# Substitutions in a minibinder against dTDP-4-dehydrorhamnose 3,5-epimerase

The target is dTDP-4-dehydrorhamnose 3,5-epimerase from Chromadorea.

Target sequence: MSVPTPGKRFQLEKEVVAAIPDLLVIKPKVFPDERGFFSESYNKTEWAEKIGYIEDLQQDNHSFSHYGVLRGLHTQPHMGKLVTVVSGEIFDVAVDIRKDSPTYGKWHGVILNGDNKHAFWIPAGFLHGFQVLSKEGAHVTYKCSAVYDPKTEFGINPFDEDINVDWPIKDKASVIVSERDTQHASFKSL

Starting binder: DLIAELERLHRELRRLYARILEEYGYEDPEARRALEAIKAAAREVNRALAEAWREYAERGGGSSR

Folding the sequences together gives this model.
């Protein structure tokens, strides 16, 4: 294989997650050529027209995590997140904790990586977490609809049996999770 | 339950946004004005949600600080 070429996509695309319709997989335009690619990873006006309501984005974050790292499940309940991966691959998870929701307690996971260039829109009222699947680690970016406020942040144990996320890496020797994340409350305590 | 009511209201605002956009399009000036008003209302609902969740966490309901 000579030079990897990212897939091309001439139009902004949206996939509604059928099981939890408020979740969106957004597929930005990608224009490859022999030098690489160009993609508009966010466009406020075009996305409002073609995707629909994305809350005004206030703070961008960038993290790097090693293979097997599992972060979450975390929320600031008023904050929506647009999650993307610049390099590497993650299993990105959202869990609906809106008590009046027909999908309360349901979760959905998507593969995000640098090649597919997909973005996962996770609205306010969801927990978020991810597991790094790429051996080289993953560079994750996410745009948030609010500035970080630690007084509103809480978490649920990522291995909670009532949510029961199907994390792809099962081998305990490969899973890296912080003590803080494993000590979060149970879903039933909500 | 105030948190649940605010979450439901936010969901209804998002649904209405999508409906107006689908029916009239973003380029329609009256539709655009309505869409911006809905966004403003959704921001205020999110602010109220943040406060309600903060109060919940402070009463010992939260798992992290």
């Amino acid at each position: 294989m000579s030079v990897p070429t990212p897939g091309k996509r001439f139009q902004l695309e949206k996939e509604v997650v059928a099981a939890i319709p408020d979740l969106l997989v957004i597929k930005p335009k990608v224009f490859p050529d022999e030098r690489g690619f160009f993609s508009e990873s966010y466009n406020k006006t075009e996305w409002a027209e073609k995707i629909g309501y994305i809350e005004d984005l206030q703070q961008d974050n960038h993290s790097f995590s090693h293979y097997g790292v599992l972060r979450g499940l975390h929320t600031q309940p008023h904050m929506g997140k647009l999650v993307t991966v610049v390099s590497g691959e993650i299993f990105d998870v959202a869990v609906d904790i809106r008590k009046d929701s027909p999908t309360y307690g349901k979760w959905h996971g998507v593969i995000l990586n640098g090649d597919n260039k997909h973005a996962f829109w996770i609205p306010a009222g969801f927990l978020h977490g991810f597991q790094v699947l790429s051996k080289e680690g993953a560079h994750v970016t996410y745009k948030c609809s609010a500035v970080y406020d630690p007084k509103t942040e809480f978490g649920i144990n990522p291995f909670d049996e009532d949510i029961n996320v199907d994390w792809p890496i099962k081998d305990k020797a490969s899973v890296i999770v912080s003590e803080r994340d494993t000590q979060h409350a149970s879903f039933k305590s909500l | 339950d105030l948190i649940a009511e605010l979450e439901r209201l936010h969901r209804e605002l998002r649904r209405l946004y999508a409906r107006i956009l689908e029916e009239y399009g973003y380029e329609d000036p009256e539709a655009r004005r309505a869409l911006e008003a809905i966004k403003a209302a959704a921001r205020e609902v999110n602010r109220a949600l943040a406060e309600a969740w903060r109060e919940y966490a402070e009463r010992g309901g939260g798992s992290s600080r």

All structures and outcomes here are computed, not measured, and real binding may differ.

## Round 1: R14F, Y17M and N46K

In the binder's first helix, R14 forms a salt bridge with target D22 and lies against Y53, close to the like-charged R98. Y17 rests on target G52 and Y53. In the second helix, N46 hydrogen-bonds to target E55 and the H78 backbone.

After R14F, Y17M and N46K, the binder is predicted to hold the target more loosely than the starting design, which remains the current lead. No reliable binding arrangement emerges. Losing polar contacts and the Y17 ring together may be responsible.

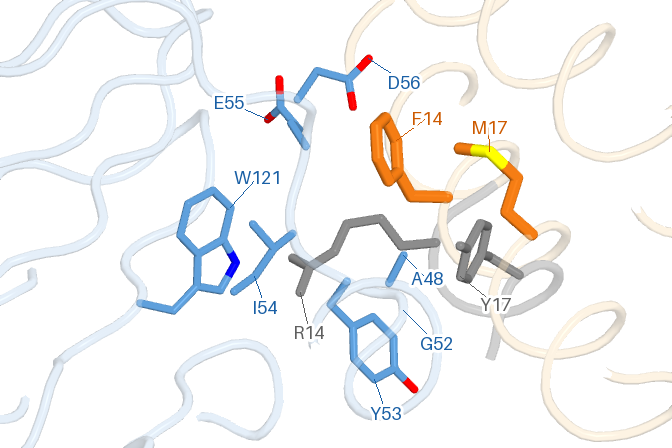
R14F and Y17M near target G52, Y53 and E55, with old side chains gray, new ones orange and target residues blue. Dashes in these pictures mark polar contacts in a single prediction; only those that persist from model to model count as bonds in the text.

## Round 2: E7V and E27K

Binder E7, in the first helix, lies against target R98 and hydrogen-bonds to the K99 backbone. E27, in the loop between the helices, sits near the similarly charged target E49.

Grafting E7V and E27K onto the current lead loosens its predicted grip, and both are dropped. The placement becomes uncertain. Valine cannot make the side-chain hydrogen bond, but lysine should suit E49, so the cause is unclear.

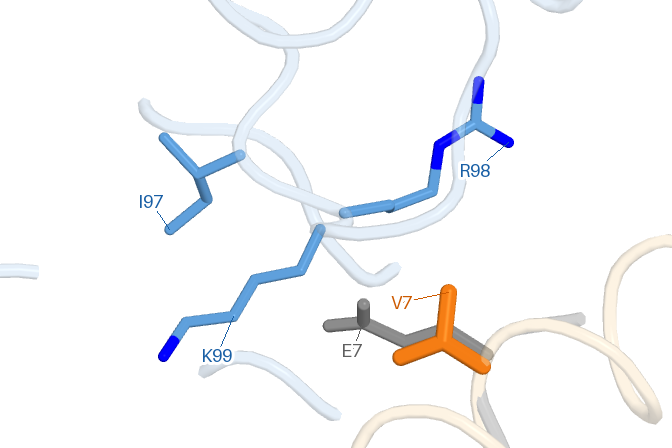
E7V beside target I97, R98 and K99.

## Round 3: N46M

Binder N46 touches target H78 and makes hydrogen bonds to its backbone and to E55.

For N46M, the predicted outcome is essentially unchanged affinity, so the current lead stays. Methionine lies against target H78 and A124, while binder E7 and R11 lose polar contacts with target K99 and D100. Nonpolar contact may roughly offset the missing bonds.

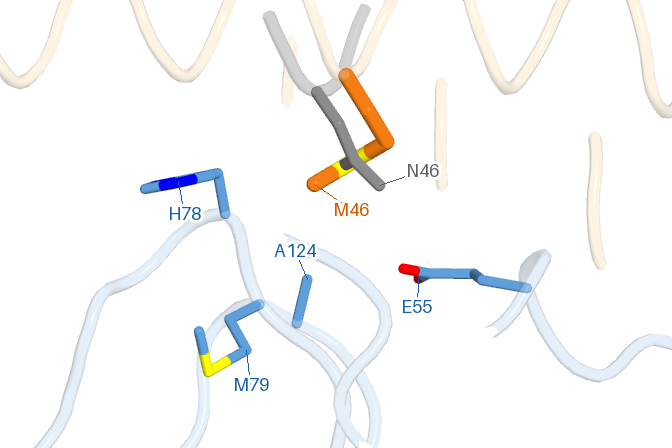
N46M among target E55, H78 and A124.

## Round 4: E7Q, R14S and E36S

Binder E7 contacts target R98 and K99, while R14 pairs with D22 and touches Y53 near R98. E36, in the second helix, has no consistent partner.

After E7Q, R14S and E36S, the binder is expected to hold on more tightly, and this becomes the current lead. Q7 keeps the R98 contact, S14 only grazes target I54, and S36 remains free. Binder Y17 and K39 shift from target Y53 to I54. Removing a bulky positive charge near R98 may help, although no substitution is tested alone.

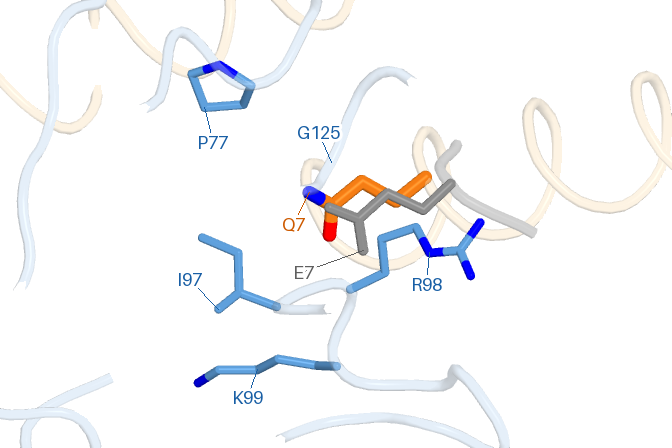
E7Q near target P77, R98 and K99.

## Round 5: H10G and Y26E

Binder H10, in the first helix, hydrogen-bonds to target E55. The loop residue Y26 leans on target E49.

Grafting H10G and Y26E onto the current lead greatly loosens its predicted grip, and neither is kept. The complex cannot be modelled with confidence. Glycine removes a bonding side chain and tends to destabilize helices, while glutamate could repel E49. Either may contribute.

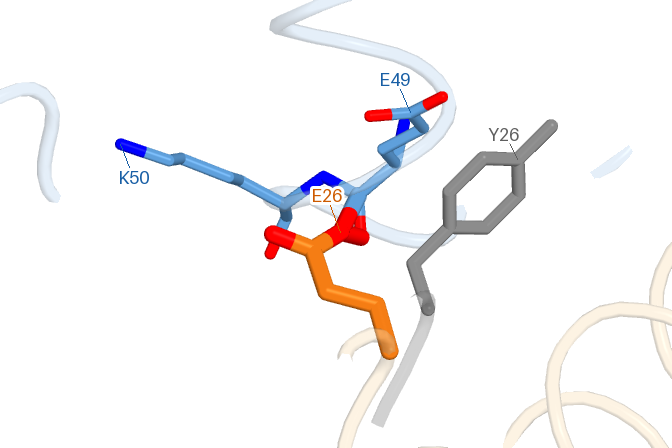
Y26E beside target E49 and K50.

## Round 6: Y24F

Binder Y24, late in the first helix, makes no lasting contact with the target.

For Y24F, the prediction is about the same affinity, and the current lead stands. Phenylalanine also stays clear of the target, so the hydroxyl appears to matter little.

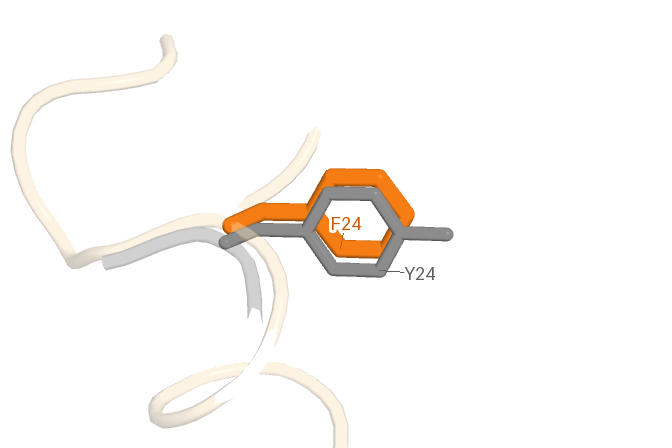
Y24F, with no target residue close enough to be drawn.

## Round 7: N46I

In the current lead, binder N46 rests against target H78 and hydrogen-bonds to its backbone.

After N46I, the binder is predicted to hold on more tightly, and the substitution is carried forward. Isoleucine only brushes target E55, H78 and A124. Farther away, binder Y17 regains target Y53 and gains a hydrogen bond to the A48 backbone. Since methionine brought no gain here, hydrophobicity alone seems insufficient. Isoleucine's shape may seat the binder better, though its light contacts do not establish this.

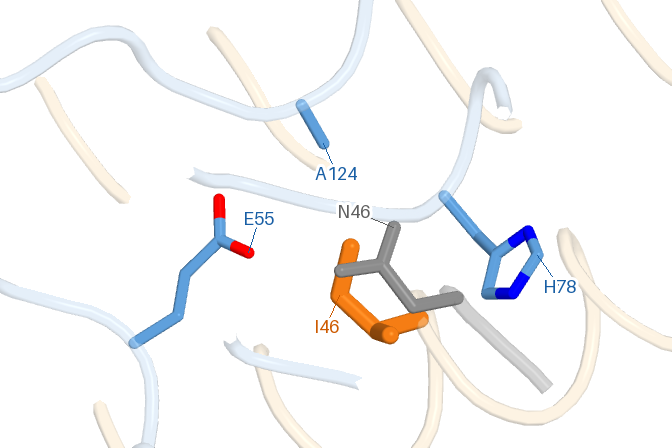
N46I among target E55, H78 and A124.

## Round 8: Y17L and L21K

Binder Y17 covers target G52 and Y53 and bonds to the A48 backbone. One turn along the helix, L21 touches target E49.

Grafting Y17L and L21K onto the current lead sharply weakens its predicted grip, so both are discarded. No dependable placement is found. Leucine lacks tyrosine's flat ring and hydroxyl, a plausible cost, but lysine may share the blame despite the nearby acid.

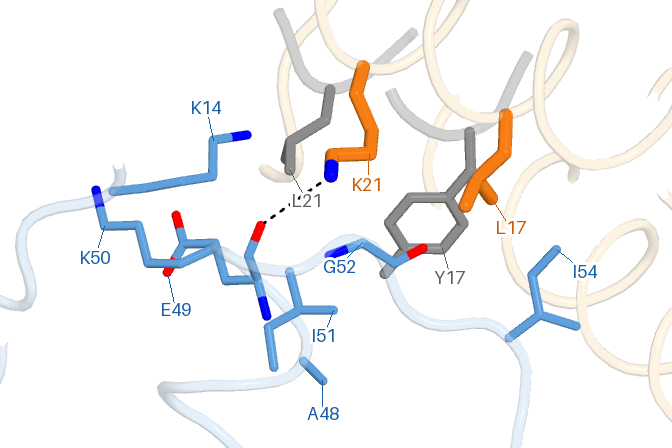
Y17L and L21K near target A48, E49 and G52.

## Round 9: Y26F

In the binder's loop, Y26 lies against target E49.

For Y26F, the predicted affinity is about level, and the current lead is retained. Phenylalanine preserves the contact, suggesting that the ring suffices without its hydroxyl.

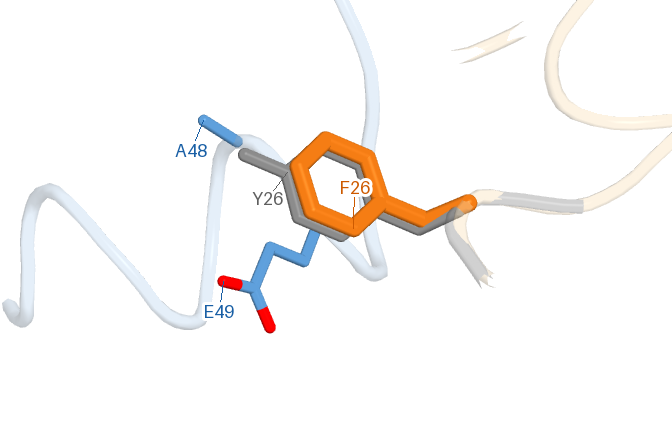
Y26F beside target A48 and E49.

## Round 10: E58M and R65H

Neither binder E58, in the second helix, nor the terminal R65 has a steady target partner.

After E58M and R65H, the binder is expected to hold on about as tightly as the current lead, and neither is adopted. M58 stays free, H65 skims target H184, and binder R8 loses its salt bridge to target D100. Both positions seem peripheral.

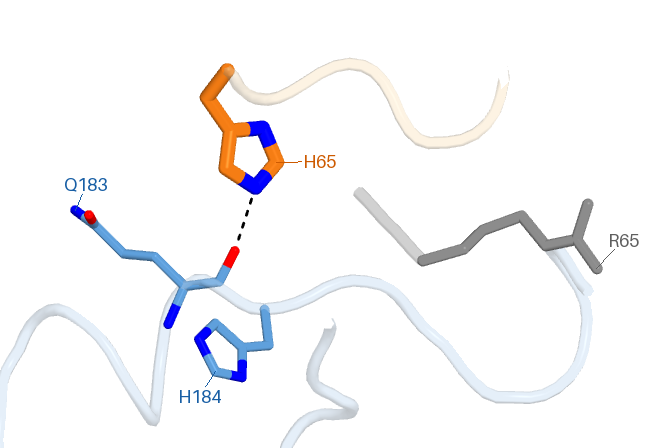
R65H near target Q183 and H184, with the old binder laid onto the new pose.

## Round 11: Y26K and K39Q

Binder Y26 touches target E49. K39, in the second helix, lies along target Y53 and forms a salt bridge with D56.

Grafting Y26K and K39Q onto the current lead loosens its predicted grip considerably, and the pair is dropped. K26 still touches E49. Q39 contacts target I54 and bonds to its backbone, but the salt bridge is gone, as is binder Y17's bond to target A48. The missing charge pair or the missing ring could explain the loss.

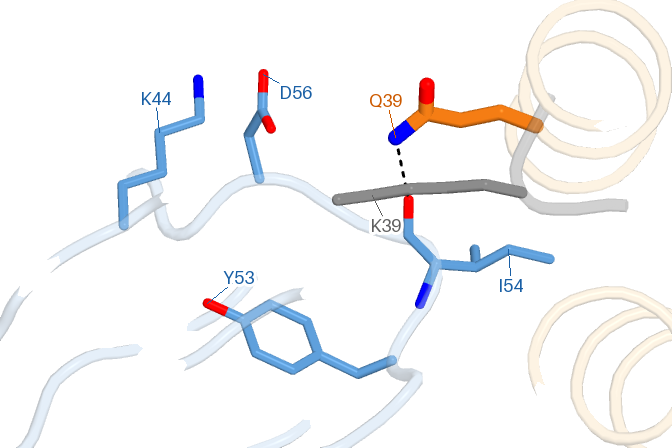
K39Q near target Y53, I54 and D56.

## Round 12: A4L, Y17F and I46V

Binder A4, early in the first helix, grazes target D100. Y17 contacts target A48, G52 and Y53, and I46 lightly meets E55, H78 and A124.

For A4L, Y17F and I46V, the predicted outcome is a large loss of affinity, and the current lead stays. The modelled placement is unreliable. Phenylalanine cannot make tyrosine's hydroxyl bond, valine shortens an already light contact, and leucine adds bulk near an acid. Their effects cannot be separated.

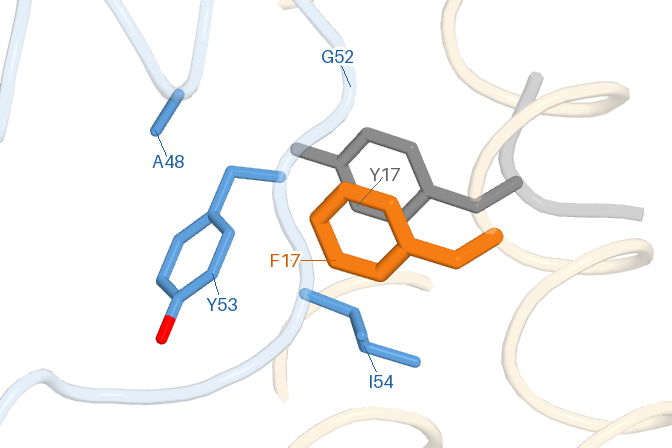
Y17F near target A48, G52 and Y53.

## Round 13: L21I and A57Q

Binder L21 rests on target E49, while A57, late in the second helix, just reaches target K151.

After L21I and A57Q, the binder is predicted to hold on more tightly and becomes the current lead. I21 retains E49, and Q57 hydrogen-bonds to the backbone of target K151 and E153. Binder Y17 loses its A48 bond. Glutamine's longer, polar side chain is a plausible source of the gain, though I21 may contribute.

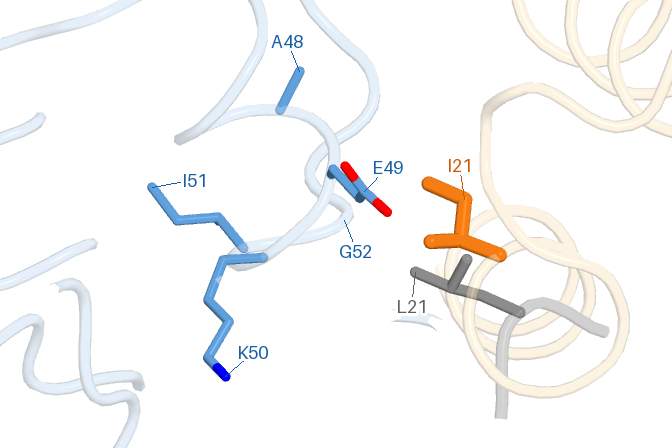
L21I near target A48, E49 and G52.

## Round 14: R15Y and A18D

In the binder's first helix, R15 makes only glancing contact with target D22, and A18 sits against target G52.

Grafting R15Y and A18D onto the current lead improves its predicted grip, and both are kept. Y15 lies against D22 and hydrogen-bonds to it, while D18 bonds to the target Y53 backbone. Binder H10 and S14 also engage Y53, although I21 loosens from E49. Together, the substitutions may anchor this helix through better-placed polar groups.

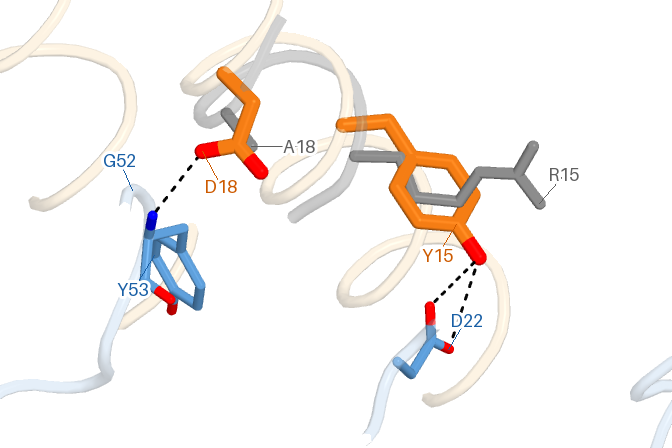
R15Y and A18D near target D22, G52 and Y53.

## Round 15: Q7M

Binder Q7 lies against target R98.

For Q7M, the prediction is little change in affinity, so glutamine stays. Methionine touches target P77 as well as R98, without evident benefit. A long, uncharged side chain seems adequate here, whether polar or not.

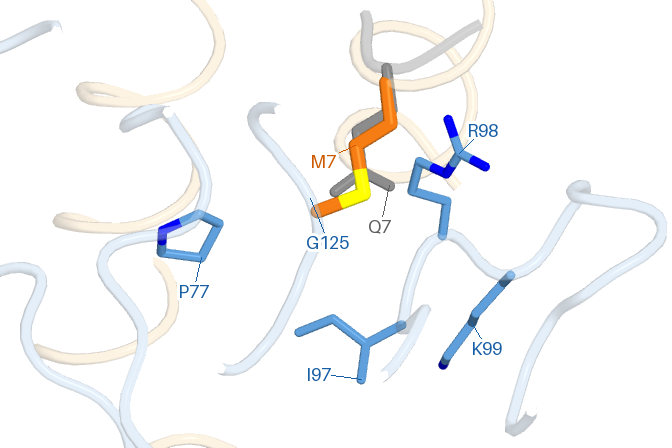
Q7M near target P77 and R98.

## Round 16: H10R, I21P and K39R

Binder H10 bonds to target Y53 and touches E55, while I21 brushes A48 and E49. K39 contacts target Y53, the I54 backbone and D56.

After H10R, I21P and K39R, the binder is expected to hold on far more loosely, and all are rejected. No credible arrangement is obtained. Proline may disrupt the first helix, and the larger arginines may fit poorly around Y53.

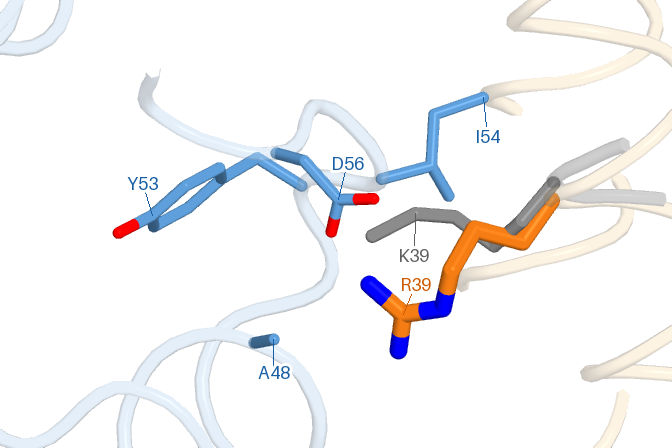
K39R near target Y53, I54 and D56.

## The resulting design

The best design comes from round 14 and carries E7Q, R14S, R15Y, A18D, L21I, E36S, N46I and A57Q. Its interface is modelled confidently, and it is predicted to bind far better than the starting design.

Final binder: DLIAELQRLHRELSYLYDRIIEEYGYEDPEARRALSAIKAAAREVIRALAEAWREYQERGGGSSR

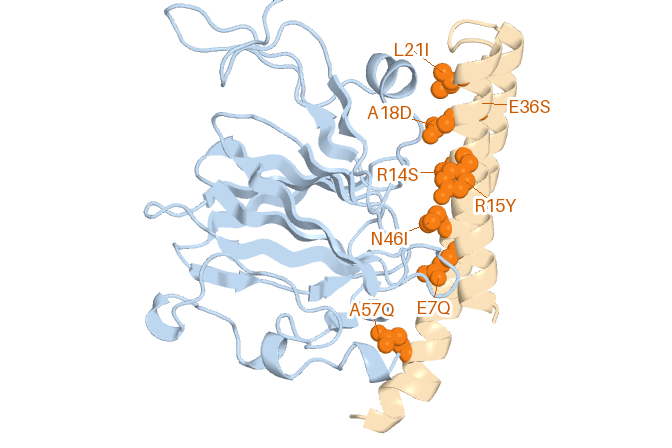
The final complex, with the target pale blue, the binder pale orange and side chains that differ from the start as orange spheres.

## What this target wants from a binder

The predictions favor surrounding the target loop from G52 to D56. Binder H10, a small S14, Y17, K39 and A42 gather around target Y53, and D18 bonds to its backbone. Positive side chains at binder positions 39 and 43 pair with target D56. Nearby, the favored design has tyrosine at 15 for target D22, an aromatic ring at 26 for E49, and a long, uncharged residue at 7 for R98.

Along the second helix, the predictions favor nonpolar contact with target H78 from binder I46, L49 and A50, with isoleucine the clearest single gain. Binder W53 covers target P77, T152 and F154, R54 pairs with D149, and Q57 bonds to the E153 backbone. Of these, L49, A50, W53 and R54 are never varied, so their importance is inferred from contacts.

The predictions argue against glycine or proline within the first helix, a charge at position 26, and replacing H10, Y17 or K39. Each warning comes from combined substitutions, so individual blame remains uncertain. Changes at the peripheral positions 24, 58 and 65 offer little predicted benefit.